# Editing a nanobody against an EthD domain-containing protein

Target, an EthD domain-containing protein from Alphaproteobacteria: MFKAIILLKRRDDLPEAQFRDWWLSGHAPLVRQLPGLRKAVFNLLHEAPYDGVSELWFDSQADFEAAYATEAGKAVAADTLAHVSARIRMLAEEHVIVGA

Starting nanobody: EVQLVESGGGLVQAGGSLRLSCAASGFTFSSYLTTWYRQAPGKEREWVAAIDSEGYTNYADSVKGRFTISRDNSKNTVYLQMNSLKPEDTAVYYCNVAVELRGGRISHYWGQGTQVTVSS

Predicted starting complex, target first:
């Protein structure tokens, strides 16, 4: 299973509450449309240099890249750019230490 | 030291075109999200357009189809091509970048701005 971690910092002119409302209500529906997405978790951060961290699971890195090349993926990327001053994508190899 | 310098502003008649430049030193544009903002007298700063490290772009509705953001990595410069200019585009235009420092901190850098005046 492949995992992408995405750090988001809101625009300077965008209040924190408006960013949260956009992210969870406006942006999350677009993310649900990504083809091949197996799981997604949005983490609201408190007292941190970033405002949010999203975690996206795909079967492979190739599936992740292909999802973002679709019209749905382009819409997700474009929507993010309208609301953030920084977005950092990190590719992760997940190792579960304690299972569910 | 990170510095951003905007240029390319001026006086233009409605329907005309201008190309704004944002030249960077102290960091590489291709690694960061870059944003153009504008501020008219007596108004709050308005987000205009953005380009990210992967080349994705987005625009404010008021400028879609007329403005194009682009990046020239060989010159470490981001551009804003402004076509079909209207009097309501009159503003000081600023570029902004948020640079990730060591340890995951973010620092925001702004240029001094370039004036665009569109006469009717």
């Amino acid at each position: 299973m492949f995992k992408a971690i995405i750090l988001l910092k809101r625009r300077d002119d965008l209040p924190e509450a408006q960013f949260r409302d956009w992210w969870l209500s406006g942006h999350a529906p677009l993310v649900r449309q990504l083809p091949g997405l197996r799981k997604a978790v949005f983490n609201l951060l408190h007292e941190a240099p970033y405002d949010g961290v999203s975690e996206l699971w795909f079967d492979s890195q190739a599936d992740f890249e292909a999802a973002y090349a679709t019209e749905a993926g382009k819409a997700v990327a474009a929507d993010t750019l309208a609301h953030v001053s920084a977005r950092i994508r990190m590719l992760a190899e997940e190792h579960v230490i304690v299972g569910a | 030291e990170v510095q951003l310098v905007e240029s390319g502003g001026g006086l233009v008649q409605a329907g005309g075109s201008l190309r704004l430049s944002c030249a960077a030193s102290g960091f590489t544009f291709s690694s960061y999200l870059t944003t153009w903002y504008r501020q008219a007298p007596g108004k709050e700063r308005e987000w205009v357009a953005a380009i990210d490290s992967e080349g994705y772009t987005n625009y404010a509705d008021s400028v879609k189809g007329r403005f194009t953001i682009s990046r020239d990595n060989s010159k470490n410069t981001v551009y804003l091509q402004m076509n079909s200019l209207k009097p309501e585009d009159t503003a000081v235009y600023y570029c902004n970048v948020a640079v990730e420092l060591r340890g995951g901190r973010i620092s925001h850098y702004w240029g001094q701005g370039t004036q665009v005046t569109v006469s009717s």

The target site spans a helical face including Tyr68, Lys74, Ala78 and Leu81, a strand from Ser85 to Met90, and loop residues such as Tyr50. The nanobody meets it with its three binding loops, CDR1 to CDR3, and part of its framework.

All structures and changes in binding here come from computation, not measurement. Each mutant is made from the current lead, the best design so far. Edited residues always belong to the binder and their contact partners to the target. Numbering is sequential along each chain.

## Ala50→Phe and Ala98→Gln

Problem: Ala50 in CDR2 grazes target Leu81, and Ala98 in CDR3 rests on Ser85. Do Ala50→Phe and Ala98→Gln weaken or strengthen the predicted grip?

Solution: They weaken it greatly, and the model finds no reliable binding arrangement. One or both larger side chains may lack room.

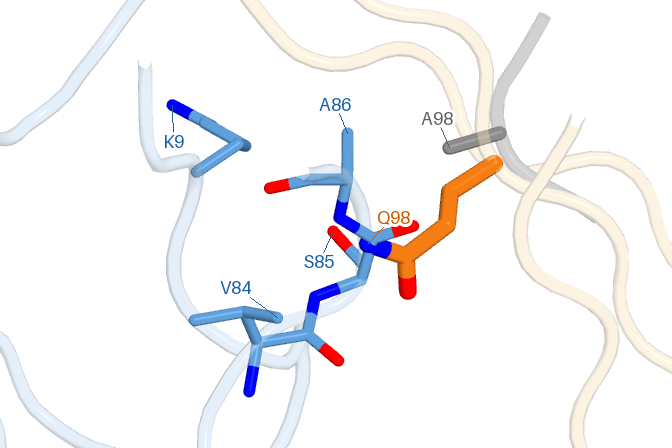
Ala98→Gln, overlaid on the earlier pose near target Val84 to Ala86, with the old side chain gray, the new one orange and target residues blue. These views use one predicted model apiece and draw its polar contacts as dashes; the text goes by what most predictions agree on, which may be fewer bonds.

## Leu33→Arg

Problem: Leu33 in CDR1 lies against target Leu81 and Ser85. Classify predicted binding after Leu33→Arg as increased, decreased or unchanged.

Solution: Sharply decreased, with no dependable pose. A long, charged side chain probably fits poorly against hydrophobic Leu81, and nearby target Arg87 may repel it.

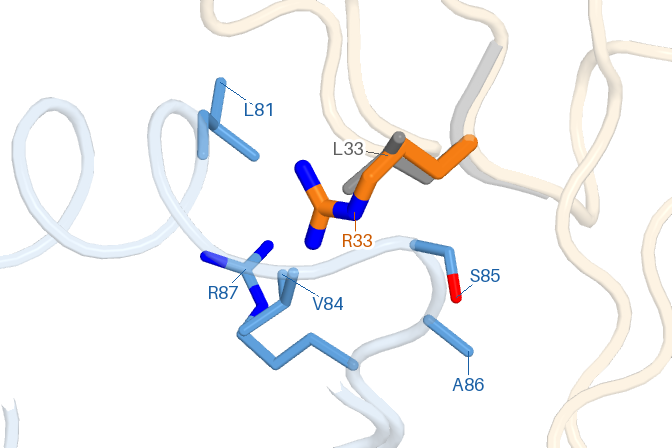
Leu33→Arg, overlaid on the earlier pose near target Leu81, Ser85 and Arg87.

## Thr57→Phe

Problem: Thr57 in CDR2 only brushes target Ala78 and Leu81. How does Thr57→Phe compare with the current lead in predicted affinity?

Solution: It outperforms the lead and is carried forward. Phe57 touches the same residues just as lightly, so the contacts do not explain the gain.

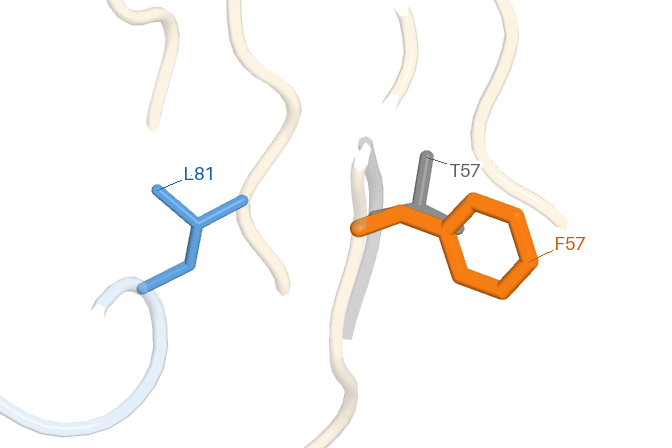
Thr57→Phe beside target Leu81.

## Ile51→Phe and Tyr56→Asp

Problem: In CDR2, Ile51 grazes target Leu81, while Tyr56 lies against Lys74 and Ala77 and hydrogen-bonds to the Tyr68 backbone. Categorise Ile51→Phe with Tyr56→Asp: predicted to enhance affinity, reduce it or be neutral?

Solution: Strongly affinity-reducing in the model. The binder sits differently, with Asp56 salt-bridged to target Lys74 and Phe51 lacking a steady partner. The charge pair may be a poor substitute for aromatic packing, though either edit could be responsible.

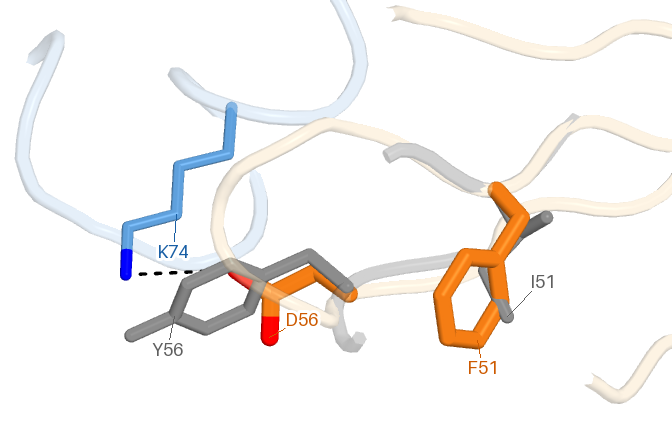
Tyr56→Asp and Ile51→Phe with target Lys74, the old binder overlaid on the new pose.

## Leu33→Glu and His108→Ser

Problem: Leu33 touches target Leu81 and Ser85, and His108 in CDR3 also meets Ser85. Do Leu33→Glu and His108→Ser tighten or loosen the predicted grip?

Solution: They loosen it. Glu33 keeps both partners and adds Ala86, while Ser108 hydrogen-bonds to target Asp12. Binder Gly104 loses its backbone hydrogen bond to target Tyr50, although binder Glu100 gains a bond there. Partly burying a charge at position 33 may outweigh the new contacts.

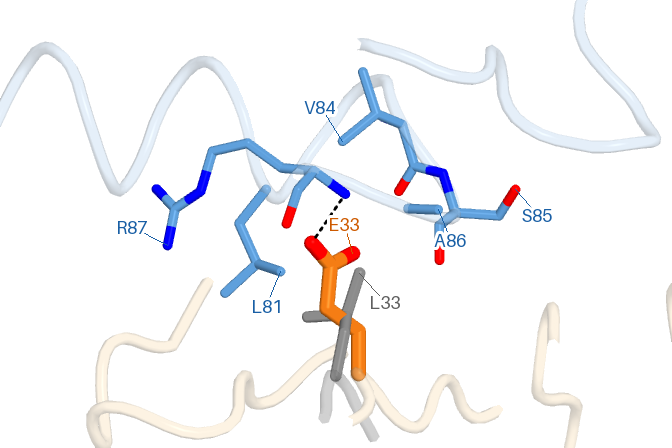
Leu33→Glu near target Leu81, Ser85 and Ala86.

## Leu33→Phe and Ala98→Tyr

Problem: Leu33 meets target Leu81 and Ser85, and Ala98 now rests on Ala86. Is computed binding increased, decreased or unchanged by Leu33→Phe with Ala98→Tyr?

Solution: Greatly decreased. Phe33 adds target Val84 and Ala86, and Tyr98 hydrogen-bonds to Ser85. These added contacts do not explain the loss, though two rings may crowd the strand.

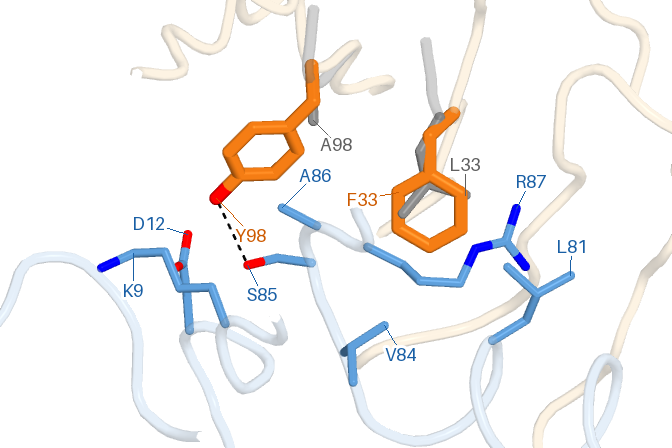
Leu33→Phe and Ala98→Tyr around target Leu81 and Val84 to Arg87.

## Ile51→Val and Asn58→Lys

Problem: Ile51 skims target Leu81. Asn58 in CDR2 touches Ala78 and Ala82 and hydrogen-bonds to the Ala78 backbone. How does predicted affinity with Ile51→Val and Asn58→Lys compare with the current lead's?

Solution: It falls short. Val51 still skims Leu81, and Lys58 touches Ala78 without the hydrogen bond. Losing that bond may matter, but contacts also shift elsewhere.

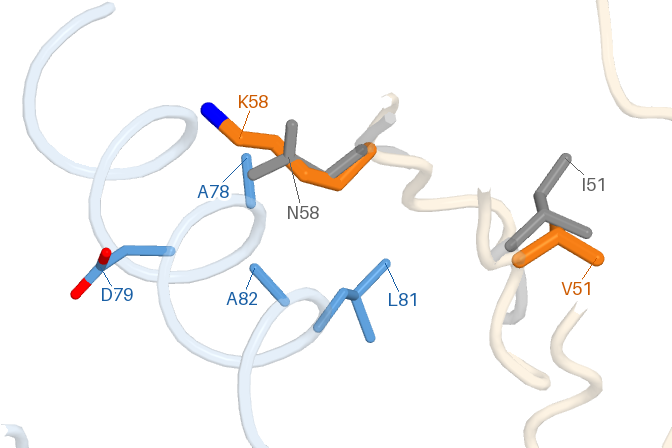
Asn58→Lys and Ile51→Val near target Ala78, Leu81 and Ala82.

## Leu33→Tyr and Tyr56→Gln

Problem: Leu33 contacts target Leu81 and Ser85, while Tyr56 contacts Lys74, Ala77 and the Tyr68 backbone. Categorise the prediction for Leu33→Tyr with Tyr56→Gln: affinity-enhancing, affinity-reducing or affinity-neutral.

Solution: Strongly affinity-reducing. Tyr33 hydrogen-bonds to the backbone of target Ser85 and Ala86, while Gln56 loses the Tyr68 bond. Extra bulk at 33 or the missing ring at 56 could be the cause.

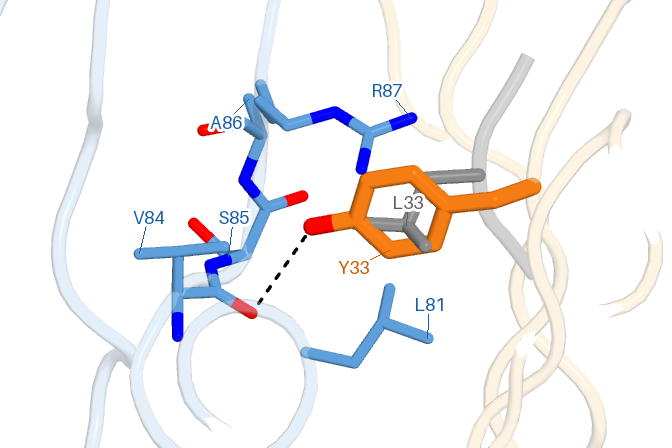
Leu33→Tyr beside target Leu81 and Ser85 to Arg87.

## Ala50→Arg and Ala98→Gly

Problem: Ala50 lightly touches target Leu81, and Ala98 sits against Ala86. Would Ala50→Arg with Ala98→Gly strengthen or weaken the modelled grip?

Solution: The pair weakens it. Arg50 hydrogen-bonds to the backbone of target Leu81 and Val84, but Gly98 has no lasting contact and binder Leu33 loses target Ser85. Arginine may disturb the packing, or glycine may loosen CDR3.

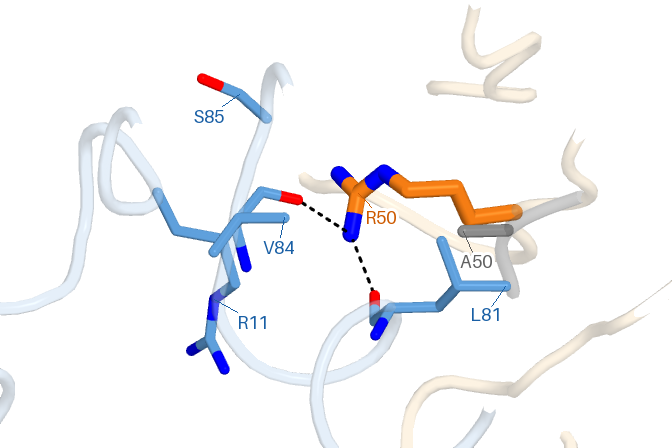
Ala50→Arg near target Arg11, Leu81 and Val84.

## Leu33→Lys and Phe57→Met

Problem: Leu33 leans on target Leu81 and Ser85, while Phe57 brushes Ala78 and Leu81. Classify predicted binding after Leu33→Lys and Phe57→Met as increased, decreased or unchanged.

Solution: Greatly decreased, and the binder cannot be placed with confidence. The resemblance to Leu33→Arg suggests that positive charge is unwelcome here, although removing Phe57 may contribute.

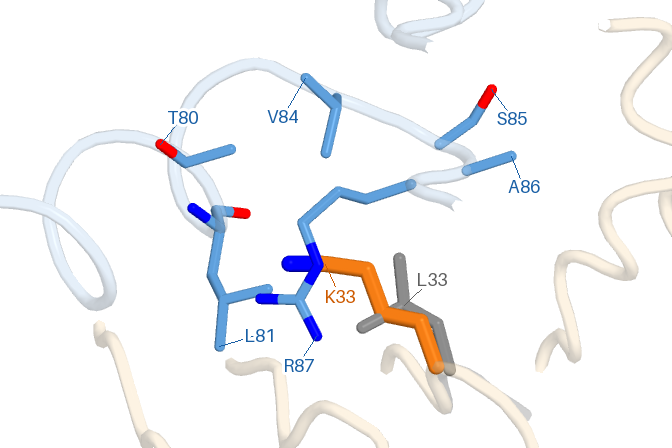
Leu33→Lys, overlaid on the earlier pose near target Leu81, Ser85 and Arg87.

## Asn58→Thr

Problem: Asn58 touches target Ala78 and Ala82 and bonds to the Ala78 backbone. How does Asn58→Thr compare with the current lead in computed affinity?

Solution: It falls short. Thr58 adds contact with target Leu81 but loses the hydrogen bond, and binder Tyr56 slips off target Lys74. The branched side chain may hold its hydroxyl poorly for bonding to the helix.

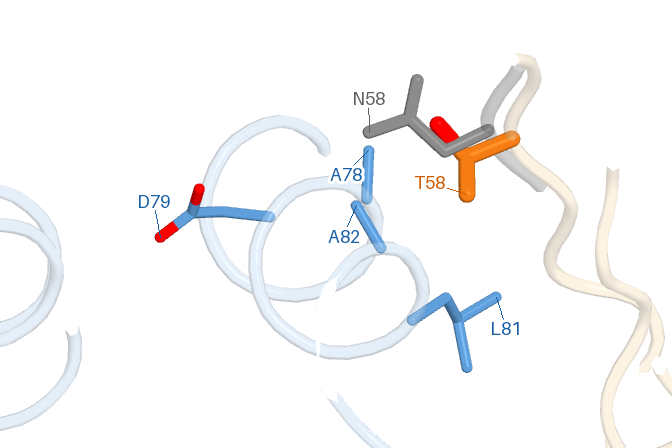
Asn58→Thr beside target Ala78, Leu81 and Ala82.

## Tyr56→Phe and Gly104→Phe

Problem: Tyr56 meets target Lys74 and Ala77 and bonds to the Tyr68 backbone. In CDR3, the Gly104 backbone hydrogen-bonds to target Tyr50. Is Tyr56→Phe with Gly104→Phe predicted to be affinity-enhancing, affinity-reducing or affinity-neutral?

Solution: Affinity-enhancing in the model, and both edits join the lead. Phe56 trades its hydrogen bond for packing against Tyr68. Phe104 keeps the backbone bond and reaches target Ile88 and Met90. Covering that hydrophobic patch plausibly helps, but neither edit is tested alone.

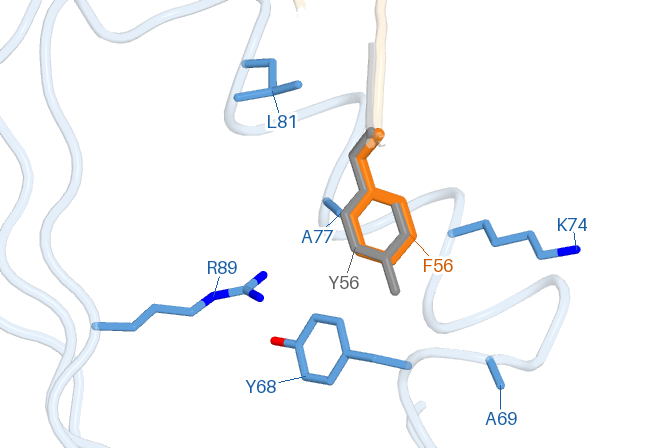
Tyr56→Phe among target Tyr68, Lys74 and Ala77.

## Phe56→Ser and Ile106→Gln

Problem: Phe56 rests against target Tyr68, Lys74 and Ala77, and Ile106 in CDR3 against Tyr50, Ala86 and Ile88. Do Phe56→Ser and Ile106→Gln weaken or strengthen the predicted grip?

Solution: They weaken it. Ser56 only grazes target Ala77 and Leu81, while Gln106 touches Lys9 and Tyr50 but leaves Ala86 and Ile88. Both polar replacements probably sacrifice useful hydrophobic packing.

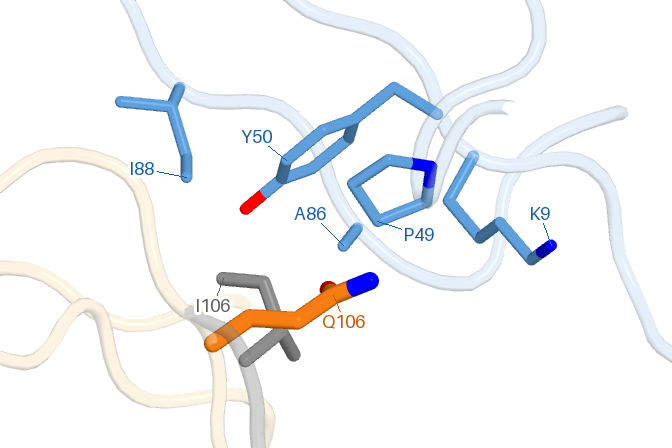
Ile106→Gln near target Lys9, Tyr50, Ala86 and Ile88.

## Tyr32→Ile and Asn58→Ser

Problem: Tyr32 in CDR1 has no steady partner, while Asn58 bonds to target Ala78 and touches Ala82. Classify computed binding after Tyr32→Ile and Asn58→Ser as increased, decreased or unchanged.

Solution: Increased, and both edits are kept. Ile32 brushes target Arg87 and Ile88, Ser58 preserves the Ala78 backbone bond, and binder Leu33 gains target Val84. Smaller side chains may let the loops settle better, though their separate effects are unknown.

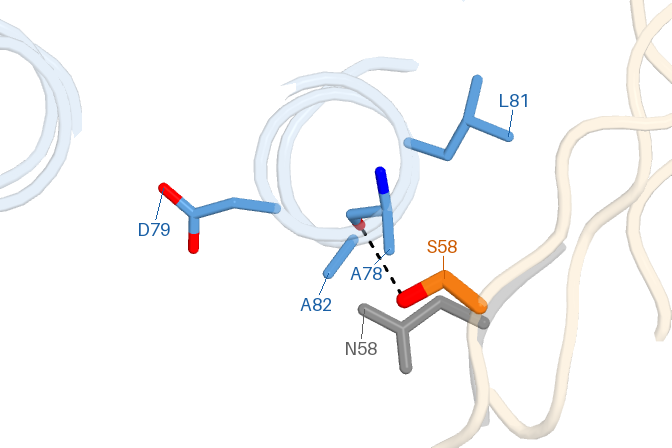
Asn58→Ser beside target Ala78, Leu81 and Ala82.

## Ser58→Asp and Phe104→Ile

Problem: Ser58 bonds to target Ala78, while Phe104 covers Leu7, Ile88 and Met90 and bonds to Tyr50. How does Ser58→Asp with Phe104→Ile compare with the current lead in predicted affinity?

Solution: It falls far short. In an altered pose, Asp58 has no steady contact, and Ile104 touches target Ile88 and pairs backbones with Arg87. Charged aspartate cannot donate a side-chain hydrogen bond and isoleucine covers less surface, so both may contribute.

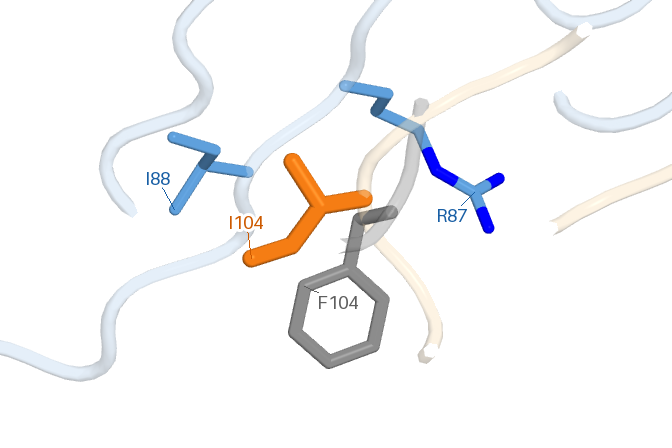
Phe104→Ile near target Arg87 and Ile88, the old binder overlaid on the new pose.

## Phe56→Met and Ser58→Thr

Problem: Phe56 contacts target Tyr68, Lys74 and Ala77, and Ser58 bonds to Ala78. Categorise the prediction for Phe56→Met with Ser58→Thr: affinity-enhancing, affinity-reducing or affinity-neutral.

Solution: Strongly affinity-reducing. Met56 exchanges target Tyr68 for Ala78 and Leu81, and Thr58 again touches the helix without bonding to it. The ring and the hydrogen bond together seem worth more than the added contacts.

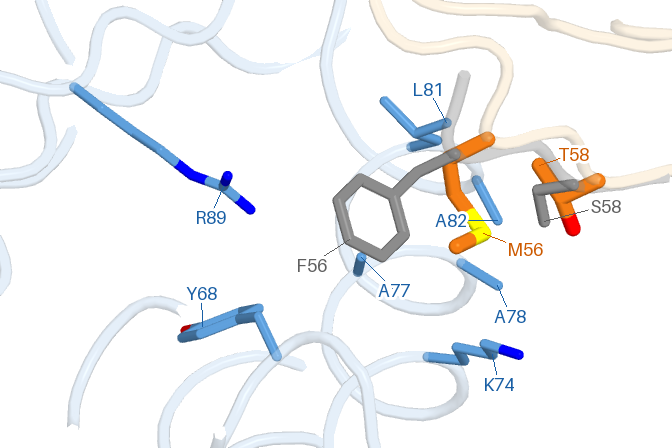
Phe56→Met and Ser58→Thr near target Tyr68, Lys74, Ala78 and Leu81.

## Ile32→Val

Problem: Ile32 makes only glancing contact with target Arg87 and Ile88. Does Ile32→Val strengthen or weaken the predicted grip?

Solution: It weakens it. Val32 has no steady partner, and among other shifts binder Phe104 loses its bond to target Tyr50. Isoleucine's extra carbon may help position the neighbouring loop.

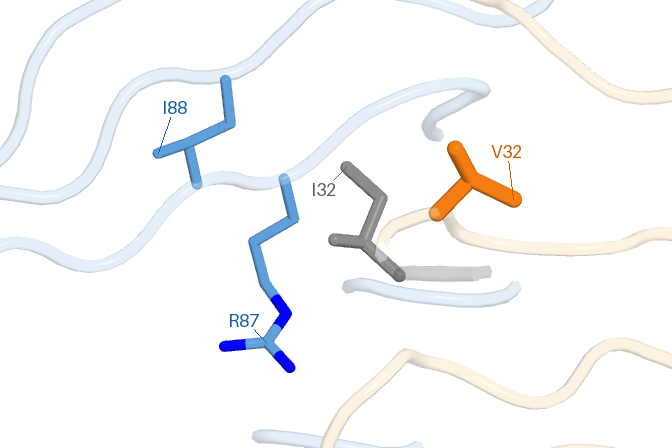
Ile32→Val near target Arg87 and Ile88.

## Phe57→Leu and Ile106→Leu

Problem: Phe57 skims target Ala78 and Leu81, while Ile106 lies against Tyr50, Ala86 and Ile88. Is modelled binding increased, decreased or unchanged by Phe57→Leu with Ile106→Leu?

Solution: Greatly decreased. The binder docks differently, with Leu57 lacking steady contact and Leu106 moving to target Leu81, Val84 and Ser85. Both replacements remain hydrophobic, so shape probably matters at one or both positions.

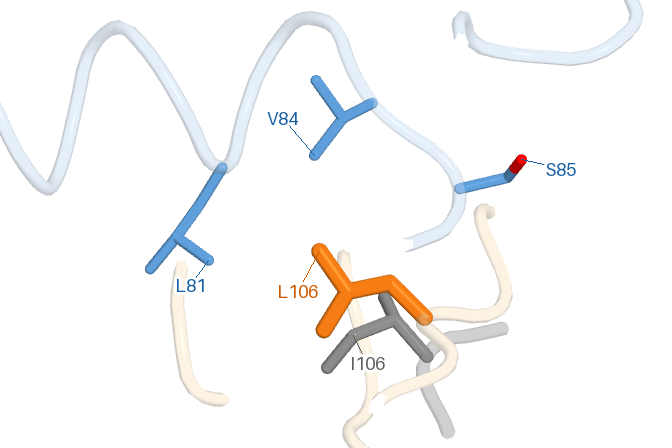
Ile106→Leu near target Leu81, Val84 and Ser85, the old binder overlaid on the new pose.

## Ile32→Val and Leu33→Ser

Problem: Ile32 brushes target Arg87 and Ile88, and Leu33 sits against Val84 and Ser85. How does Ile32→Val with Leu33→Ser compare with the current lead in predicted affinity?

Solution: It falls far short. Val32 loses steady contact, and Ser33 merely grazes target Leu81. The drop exceeds that of Ile32→Val alone, suggesting that serine is too small or polar to replace leucine.

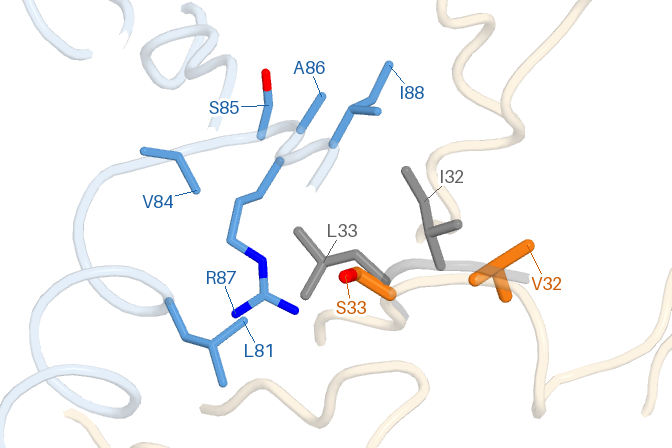
Leu33→Ser and Ile32→Val near target Leu81 and Val84 to Ile88.

## What this target wants from a binder

The best design overall carries Tyr32→Ile, Tyr56→Phe, Thr57→Phe, Asn58→Ser and Gly104→Phe. It is predicted to bind far better than the starting nanobody, with a confidently modelled interface.

Its sequence: EVQLVESGGGLVQAGGSLRLSCAASGFTFSSILTTWYRQAPGKEREWVAAIDSEGFFSYADSVKGRFTISRDNSKNTVYLQMNSLKPEDTAVYYCNVAVELRGFRISHYWGQGTQVTVSS

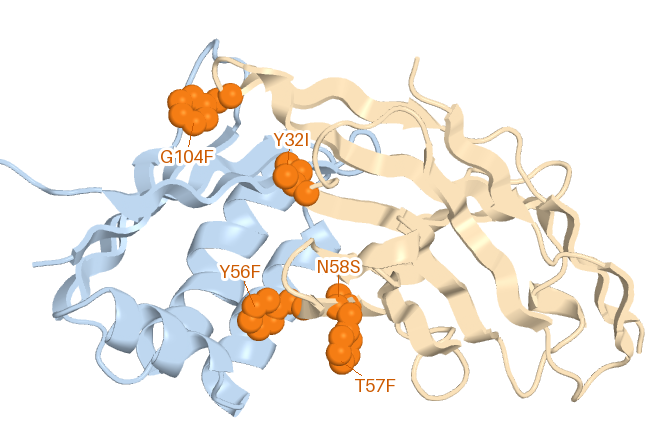
The final complex, with the target pale blue, the binder pale orange and side chains that differ from the start as orange spheres.

The predictions favor hydrophobic side chains of particular shapes. Binder Leu33 sits against target Val84 and Ser85, and every mutant with a charged, aromatic or small polar replacement fares worse. Binder Phe56 lays its ring against target Tyr68, Lys74 and Ala77. In CDR3, Phe104 covers target Leu7, Ile88 and Met90, while binder Ile106 meets target Tyr50, Ala86 and Ile88.

At binder position 58, they favor a small hydrogen-bond donor such as serine that reaches the target's Ala78 backbone. They also favor binder Ile32 and Phe57, despite their light contacts. Binder Asp52 and Glu54 form salt bridges with target Arg87 and Arg89, and framework Trp47 rests on target Arg11 and Ala82, though no edit tests these three.

The predictions argue against threonine at binder position 58. On the weaker evidence of paired edits, they also discourage charge at 58, losing the rings at 56 and 104, replacing Ile106, and bulky side chains at 50 and 98.